The binder covers a patch of zebrafish 8-oxo-dGDP phosphatase NUDT18 where strands carrying both hydrophobic and polar side chains meet loops rich in arginine and lysine. The binder is a nanobody, and it reaches this surface mainly through CDR3. Every structure and outcome described here is computed rather than measured.

Target sequence: MDSQSSILEENLEKILRGEGLEFDSVAEQVDPVTLRKNVCYIVGAVIFNSKEEVLMVQEAKRECYGRWYLPAGRMEECESILEALQREVREEAGIDCQPITLLLVQEQGPRWVRFIFLAEETGGSLKTTAEADDESLQAHWWDRKSPLPLRAHDILSLIDAGLKYRRNPWFPVTQPVDFPCHVVCQRLFLTFISSRADADDRLWLLMSNNNTSHHPRLPIVVSFRTYISKAVSKLIEDCMPSSYISVHIRGILGVQHNGRIPGKTDGICFNTLVLLENTEEGAEIGSPPSLETDCYRWQEVTNQGLKAKIIERIKDGSVLPFQSL

Starting nanobody: QVQLQESGGGLVQAGGSLRLSCTTSGRTFSSYAFSWFRQAPGEEREFVGAISWSGGSTDYADSVKGRFTISRDNAKNTFYLQMNSLKTEDTAVYYCAAGSLPDYLSEYWDELTSYDYWGQGTQVTVSS

Backbone model:
Amino acid sequence: MDSQSSILEENLEKILRGEGLEFDSVAEQVDPVTLRKNVCYIVGAVIFNSKEEVLMVQEAKRECYGRWYLPAGRMEECESILEALQREVREEAGIDCQPITLLLVQEQGPRWVRFIFLAEETGGSLKTTAEADDESLQAHWWDRKSPLPLRAHDILSLIDAGLKYRRNPWFPVTQPVDFPCHVVCQRLFLTFISSRADADDRLWLLMSNNNTSHHPRLPIVVSFRTYISKAVSKLIEDCMPSSYISVHIRGILGVQHNGRIPGKTDGICFNTLVLLENTEEGAEIGSPPSLETDCYRWQEVTNQGLKAKIIERIKDGSVLPFQSL
Amino acid sequence: QVQLQESGGGLVQAGGSLRLSCTTSGRTFSSYAFSWFRQAPGEEREFVGAISWSGGSTDYADSVKGRFTISRDNAKNTFYLQMNSLKTEDTAVYYCAAGSLPDYLSEYWDELTSYDYWGQGTQVTVSS
């Protein structure tokens, strides 16, 4: 096995395990994003106690004063995503928490992203009305049945996602990992499966022909001016303009962020799992779609263990979902 | 595509009033926020206020609360900024903006990143 194949396979395994890779950036001119100037990141928590009651905070803001919501708030400079979550839960609810997994990534506008976590209580004590401030009035455990005036009902599906995860967890868990990134982008784990009767499936990955590297790397698509789903569709349209290709974004395998240097490391890299299908009749045997550019190439995954892991993730759907609001 | 056009700027004496208009063209976003921002020379663009499409939710910067009012006329595809008791520090270029962030996320309406569409701006000058 040559050293380039071994490095690629190791890197693919890291991504599948929810670990990160150093951001092997495009060498082109790309302006870094800056938190609170051209990106806004929000964290929110779903936390249950032993009775499966959910942690709720009573809003202090004038427009929703006295209404109840999940603990949530803006990420601040020089914070990791996980640090922002723990800080917001402590400030609003008085509770220390340990994140378990991301449940959902939501996006709105060109650069607004909300990260919803399942987390567990590890300490602290519920904020009381005597401790009310601009962040919140108090916190309670809600049995999810008693009447409670909610700020909005969008959180009911988030709470349900947390309950579903507890009953049927996916592994590995999906948590942000500490890797710097200067733009909002996606590393694409973009797959094609060709099936034949009486034969094992063949699996193909789209690889980048990066001029600055001697070994193949996964494609990176900058999402700064567009939504996650739209950026993927645009790449497909640019390099595979065919009406017979169906694009299925399965979800997110991992999230990379660091945040340590404002204006330089405020970006996020999403490792996104994508399945292409050929919808043309009689296409049970064949190669992946033709590429209209030499910027990319198809690489067959011949390692049987790795192929099996990738196919399992595609078919099981045990990946972090995202939602455009 | 949505296009936004401000009008109604000009010169006004301190203590006076002025009404800005923002006319939308193209598709209208019936579920989303519209806002005013302003930018004084040498400063960053700052939030003035926002209103939902329905007009049922508003938010204002502390510096303008009680003096400025945002309203809308859906029949004309126009929203307004009524500015009363103007001060010299209100001198700025005023921009209108539109974005799709729903009412229950109104706490983020003061973020520039919440708006996809922007007007070209209209100058307001408040003289002493």

Residues are numbered sequentially along each chain, not by an antibody scheme. Each variant is compared with its parent, the best design so far.

## Variant 1

L101S+S106A+S114V, assessed against the target, shows a predicted loss in affinity. In the parent's CDR3, Leu101 rests against target Gln108 and Trp112, Ser114 grazes that tryptophan, and Ser106 has no stable partner. The variant cannot be placed reliably, so its contacts are unknown. Losing the leucine's nonpolar surface may contribute, but that replacement is not isolated. The parent stays.

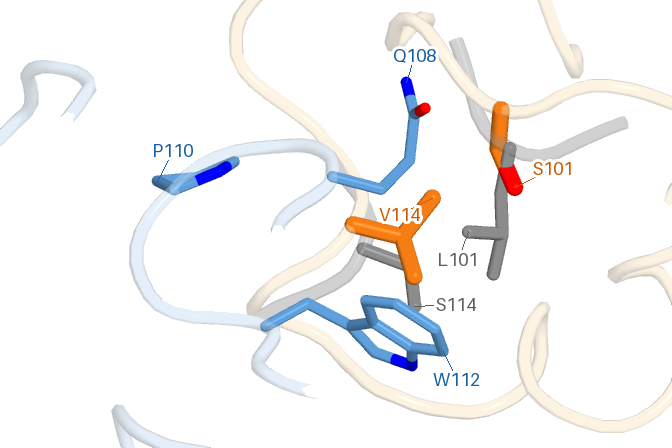
L101S+S114V near target Gln108, Pro110 and Trp112, with old side chains gray, new ones orange and target residues blue. In every panel, a dashed line is a polar contact in that particular model; the description keeps to bonds found in a majority of the models.

## Variant 2

With L101S+Y108F+S114M introduced, predicted affinity falls. Binder Tyr108 lies against target Ile42, Arg74 and Trp112 in the parent. Phenylalanine keeps the ring and drops the hydroxyl, while binder position 101 again loses its leucine. No dependable pose emerges to apportion the loss, and nothing is kept.

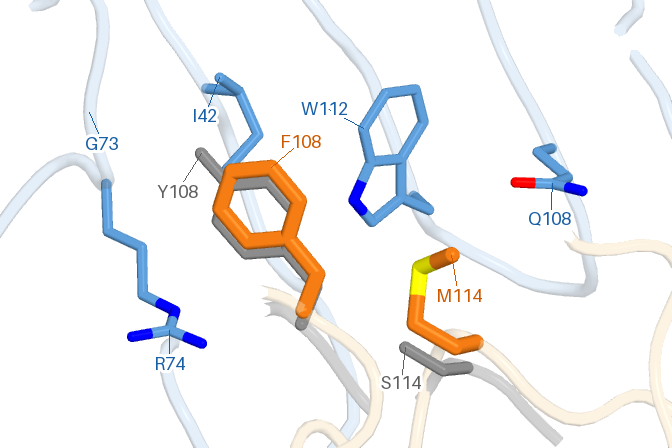
Y108F+S114M with target Ile42, Arg74, Gln108 and Trp112.

## Variant 3

What L101T+L112Y does is reduce predicted binding. Threonine is shorter and more polar than the leucine at binder position 101, and a bulky tyrosine replaces binder Leu112, which only brushes target Lys37. The placement is again too uncertain to supply an explanation. The parent stays.

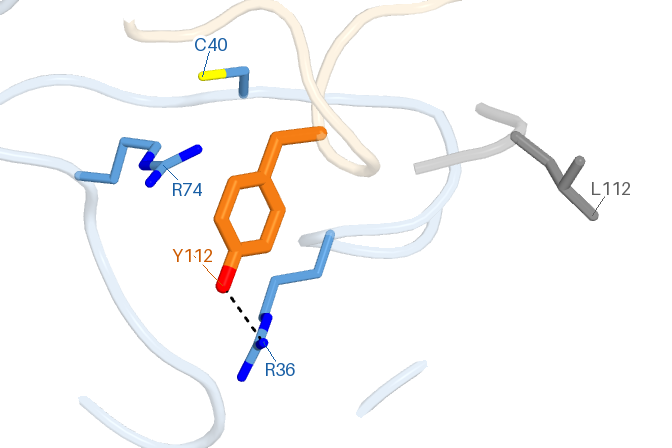
L112Y near target Arg36, Cys40 and Arg74, with the parent laid onto the new pose.

## Variant 4

L101S+S114L has little predicted consequence for complex formation. Leucine at binder position 114 might make up for the nonpolar contact that binder Leu101 had with target Trp112, but without a trustworthy pose this is conjecture. The starting design remains the parent.

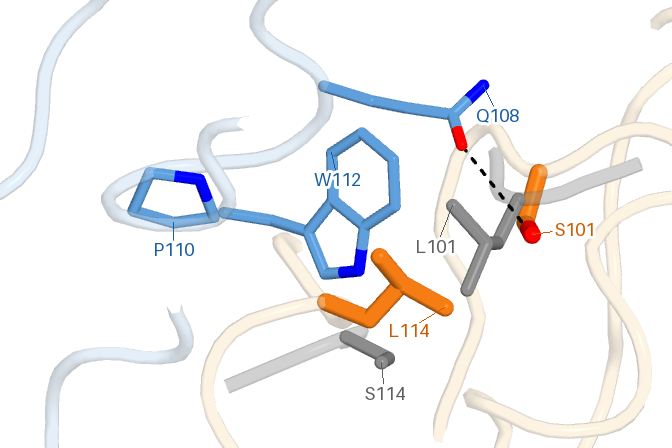
L101S+S114L beside target Gln108, Pro110 and Trp112.

## Variant 5

For S100R+Y104W+L112E+T113I, the modelled interface binds far better. The pose shifts. Binder Tyr104 lay against target Ala152 and Asp154, whereas Trp104 settles among target Ile42, Gln106, Glu107, Gln108, Trp112, Val113, Arg114 and Leu325, keeping a backbone hydrogen bond to Arg151. Binder Thr113 touched target Asn38 and Val39, and Ile113 extends this to Arg36, Lys37, Cys40, Arg111 and Trp112.

Binder Arg100 leans on target Gln108 where serine made a hydrogen bond, and binder Glu112 has no lasting contact. Binder Pro102 and Asp103 join the interface, while losses include the salt bridge from binder Asp110 to target Arg74. Greater burial of nonpolar surface at 104 and 113 is the likely reason for the gain, though the replacements are not separated here. All four enter the new parent.

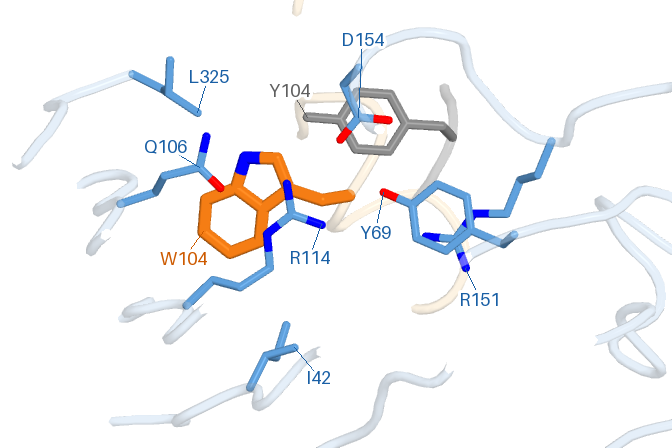
Y104W among target Ile42, Tyr69, Gln106, Arg114, Arg151, Asp154 and Leu325, with the parent laid onto the new pose.

## Variant 6

D59R+E107Y behaves in the prediction as a binder about equivalent to the parent. In CDR2, Asp59 forms a salt bridge with target Arg62 but sits near the like charge of Glu63. Arg59 gives up the bridge, touches target Glu63 and approaches the positive Lys61. Binder position 107 trades a salt bridge with target Arg151 for packing against Lys61, Cys64 and Arg151 and a backbone hydrogen bond to Lys61. Gains and losses may cancel, and the parent stays.

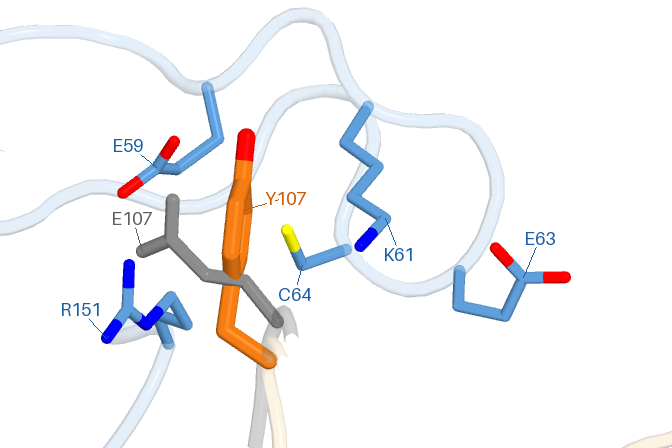
E107Y with target Glu59, Lys61, Glu63, Cys64 and Arg151.

## Variant 7

W104Y+S106Q, assessed against the target, gives a loss in computed affinity. Binder Tyr104 still reaches target Ile42, Arg114 and Leu325, but no longer Gln106, Glu107, Gln108, Trp112 or Val113. Binder position 106 only skims the target with either side chain. The smaller ring is therefore the more plausible cause, as it seems to fill the site less completely. The parent keeps Trp104 and Ser106.

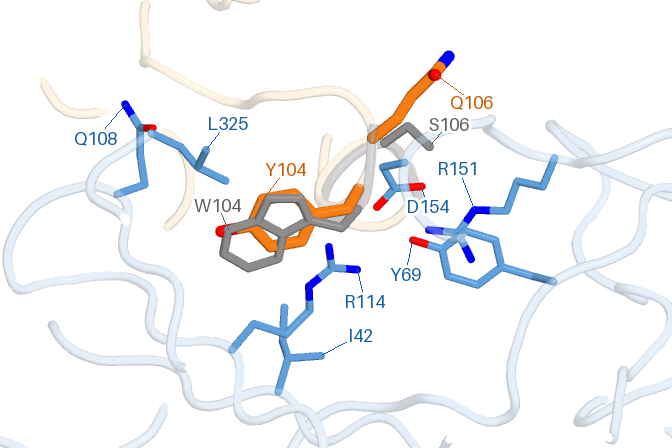
W104Y+S106Q with target Ile42, Gln108, Arg114, Arg151 and Leu325.

## Variant 8

With E107Y introduced alone, predicted affinity rises. Binder Glu107 paired with target Arg151 but also lay close to target Glu59. Tyrosine removes that like-charge pairing, lies against target Lys61, Cys64 and Arg151, and makes a backbone hydrogen bond to Lys61. Binder Asp110 also gains a salt bridge to that lysine, although binder Asp103 loses contacts.

A neutral ring apparently suits this mixed-charge site, where the long stems of lysine and arginine offer packing surface. The result suggests that D59R offset the benefit in variant 6. E107Y is carried forward.

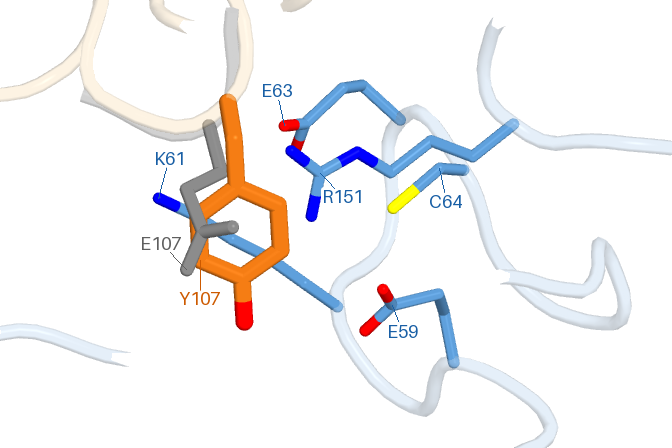
E107Y beside target Glu59, Lys61, Cys64 and Arg151.

## Variant 9

What R100M+S106R+W109Y+I113E+D116Q does is sharply reduce predicted binding. In the parent, Arg100 hydrogen-bonds to target Tyr227, Asp116 forms a salt bridge with target Arg111, and Ile113 nestles against target Arg36, Lys37, Cys40, Arg111 and Trp112. Binder Ser106 and Trp109 merely graze target Glu63.

The variant has no reliable pose. Putting a charge in the isoleucine's place and neutralizing the aspartate could both be costly, but any of the five replacements may contribute. None is kept.

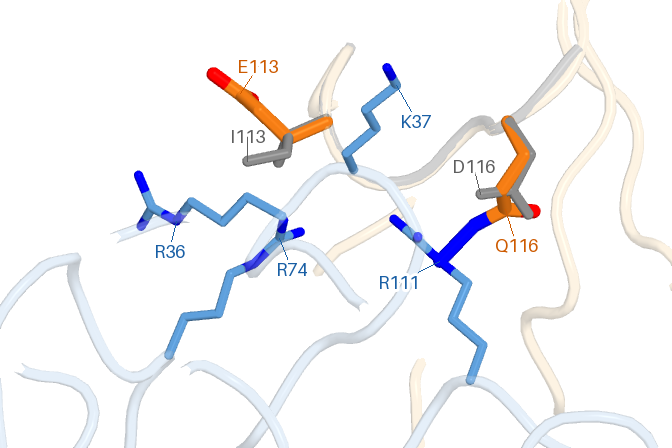
I113E+D116Q near target Arg36, Lys37, Arg74 and Arg111, with the parent laid onto the new pose.

## Variant 10

The predicted consequence of R27F+F34M+W53G+L105I+S106A for complex formation is a slight gain. Positions 27 and 34 in CDR1 and 53 in CDR2 make no persistent target contact before or after. Binder Ile105 meets target Gln108 and Trp112 as leucine did, and Ala106 gives up a faint touch on target Glu63.

Nearby, binder Trp104 gains packing against target Trp112, and binder Asp103 returns to target Ala152 while nearing the like charge of Asp154. These small shifts do not identify a cause. All five replacements pass into the parent.

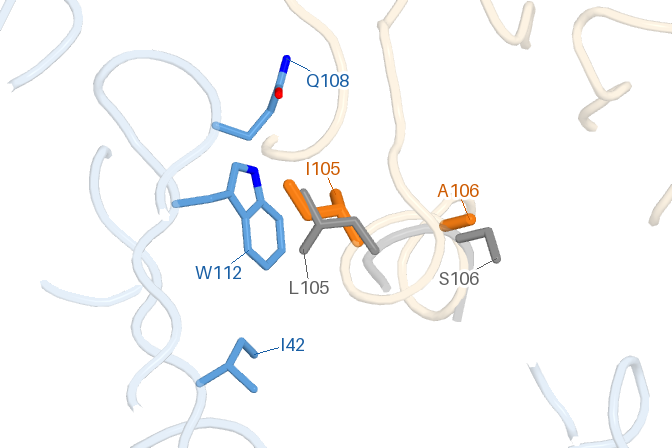
L105I+S106A with target Ile42, Gln108 and Trp112.

## Variant 11

For L101F, the modelled interface binds slightly worse. Binder Leu101 has no steady partner in this parent, and phenylalanine only just reaches target Gln108. Meanwhile binder Pro102 loses its packing on that glutamine, and binder Asp59 and Tyr60 lose their polar bonds to target Arg62. The ring seems to disturb more than it adds, so Leu101 stays.

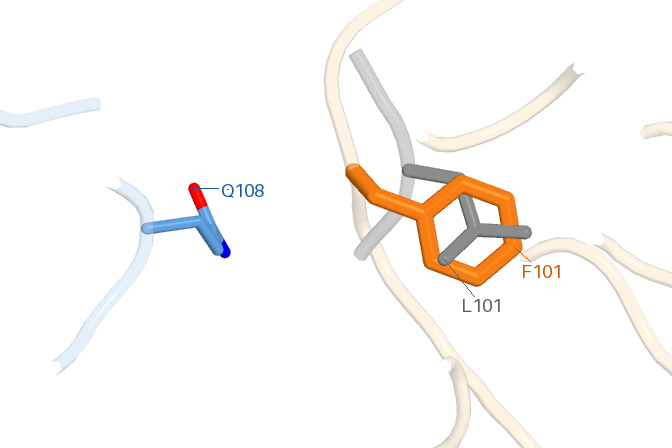
L101F next to target Gln108.

## Variant 12

W109H behaves in the prediction as a severely compromised binder. Binder Trp109 makes only glancing contact with target Glu63, yet the histidine variant cannot be placed with confidence. Target contacts do not explain so large an effect. The tryptophan may support the shape of CDR3, and it is retained.

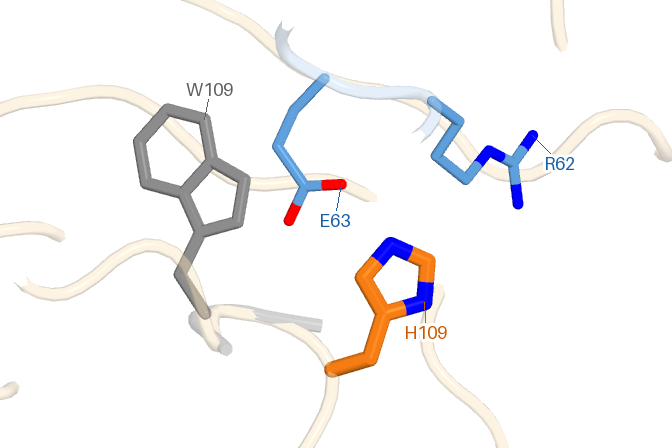
W109H near target Arg62 and Glu63, with the parent laid onto the new pose.

## Variant 13

I105W, assessed against the target, shows a large loss in predicted affinity. Binder Ile105 sits against target Gln108 and Trp112. Tryptophan keeps the latter contact but exchanges Gln108 for Ile42. Binder Pro102 and Asp103 lose packing, although Trp104 gains contacts. The bulky ring probably displaces neighbouring parts of the loop, and the parent stays.

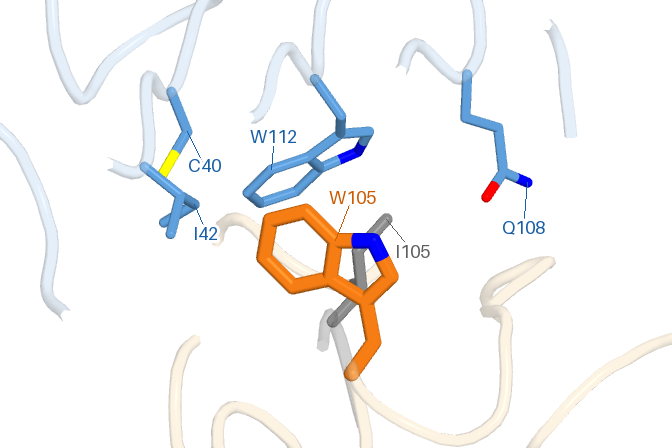
I105W among target Cys40, Ile42, Gln108 and Trp112.

## Variant 14

With D59R introduced, predicted affinity holds about steady. Binder Arg59 finds no stable partner, and binder Tyr60 loses its backbone hydrogen bond to target Arg62. Removing the aspartate ends both an attraction to target Arg62 and a repulsion from Glu63, which may roughly balance. The replacement is not kept.

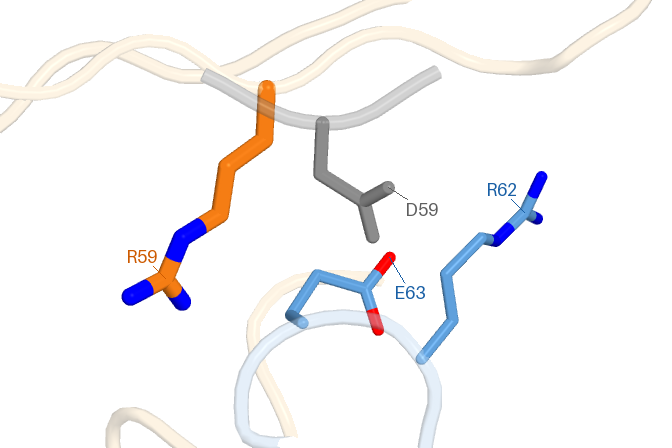
D59R beside target Arg62 and Glu63.

## The resulting design

The best design is variant 10, which carries R27F+F34M+W53G+S100R+Y104W+L105I+S106A+E107Y+L112E+T113I relative to the start. It is predicted to bind far better than the starting nanobody, with moderate confidence in the modelled interface.

Final sequence: QVQLQESGGGLVQAGGSLRLSCTTSGFTFSSYAMSWFRQAPGEEREFVGAISGSGGSTDYADSVKGRFTISRDNAKNTFYLQMNSLKTEDTAVYYCAAGRLPDWIAYYWDEEISYDYWGQGTQVTVSS

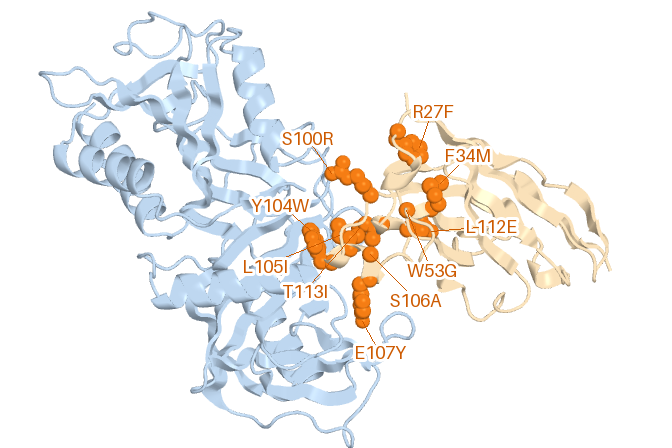
The whole final complex, with the target pale blue, the binder pale orange and side chains that differ from the start as orange spheres.

## What this target wants

The predictions favor a CDR3 that lays aromatic and aliphatic side chains on this surface, despite its many charges. They prefer tryptophan at binder position 104, against the target's strands, and tyrosine over glutamate at 107, the only gain traced to a single replacement. Leucine or isoleucine suits 105, while binder Tyr108 and Ile113 complete the packing around target Trp112. Acidic binder residues at 110, 111 and 116 pair with target Lys61, Arg74 and Arg111 respectively, though none is tested alone.

The predictions argue most strongly against tryptophan at binder position 105 and histidine in place of Trp109, and mildly against phenylalanine at 101. Glutamate at 113 and small polar residues at 101 are suspect, but appear only in combinations. A binder residue with little target contact, such as Trp109, should not be assumed free to change.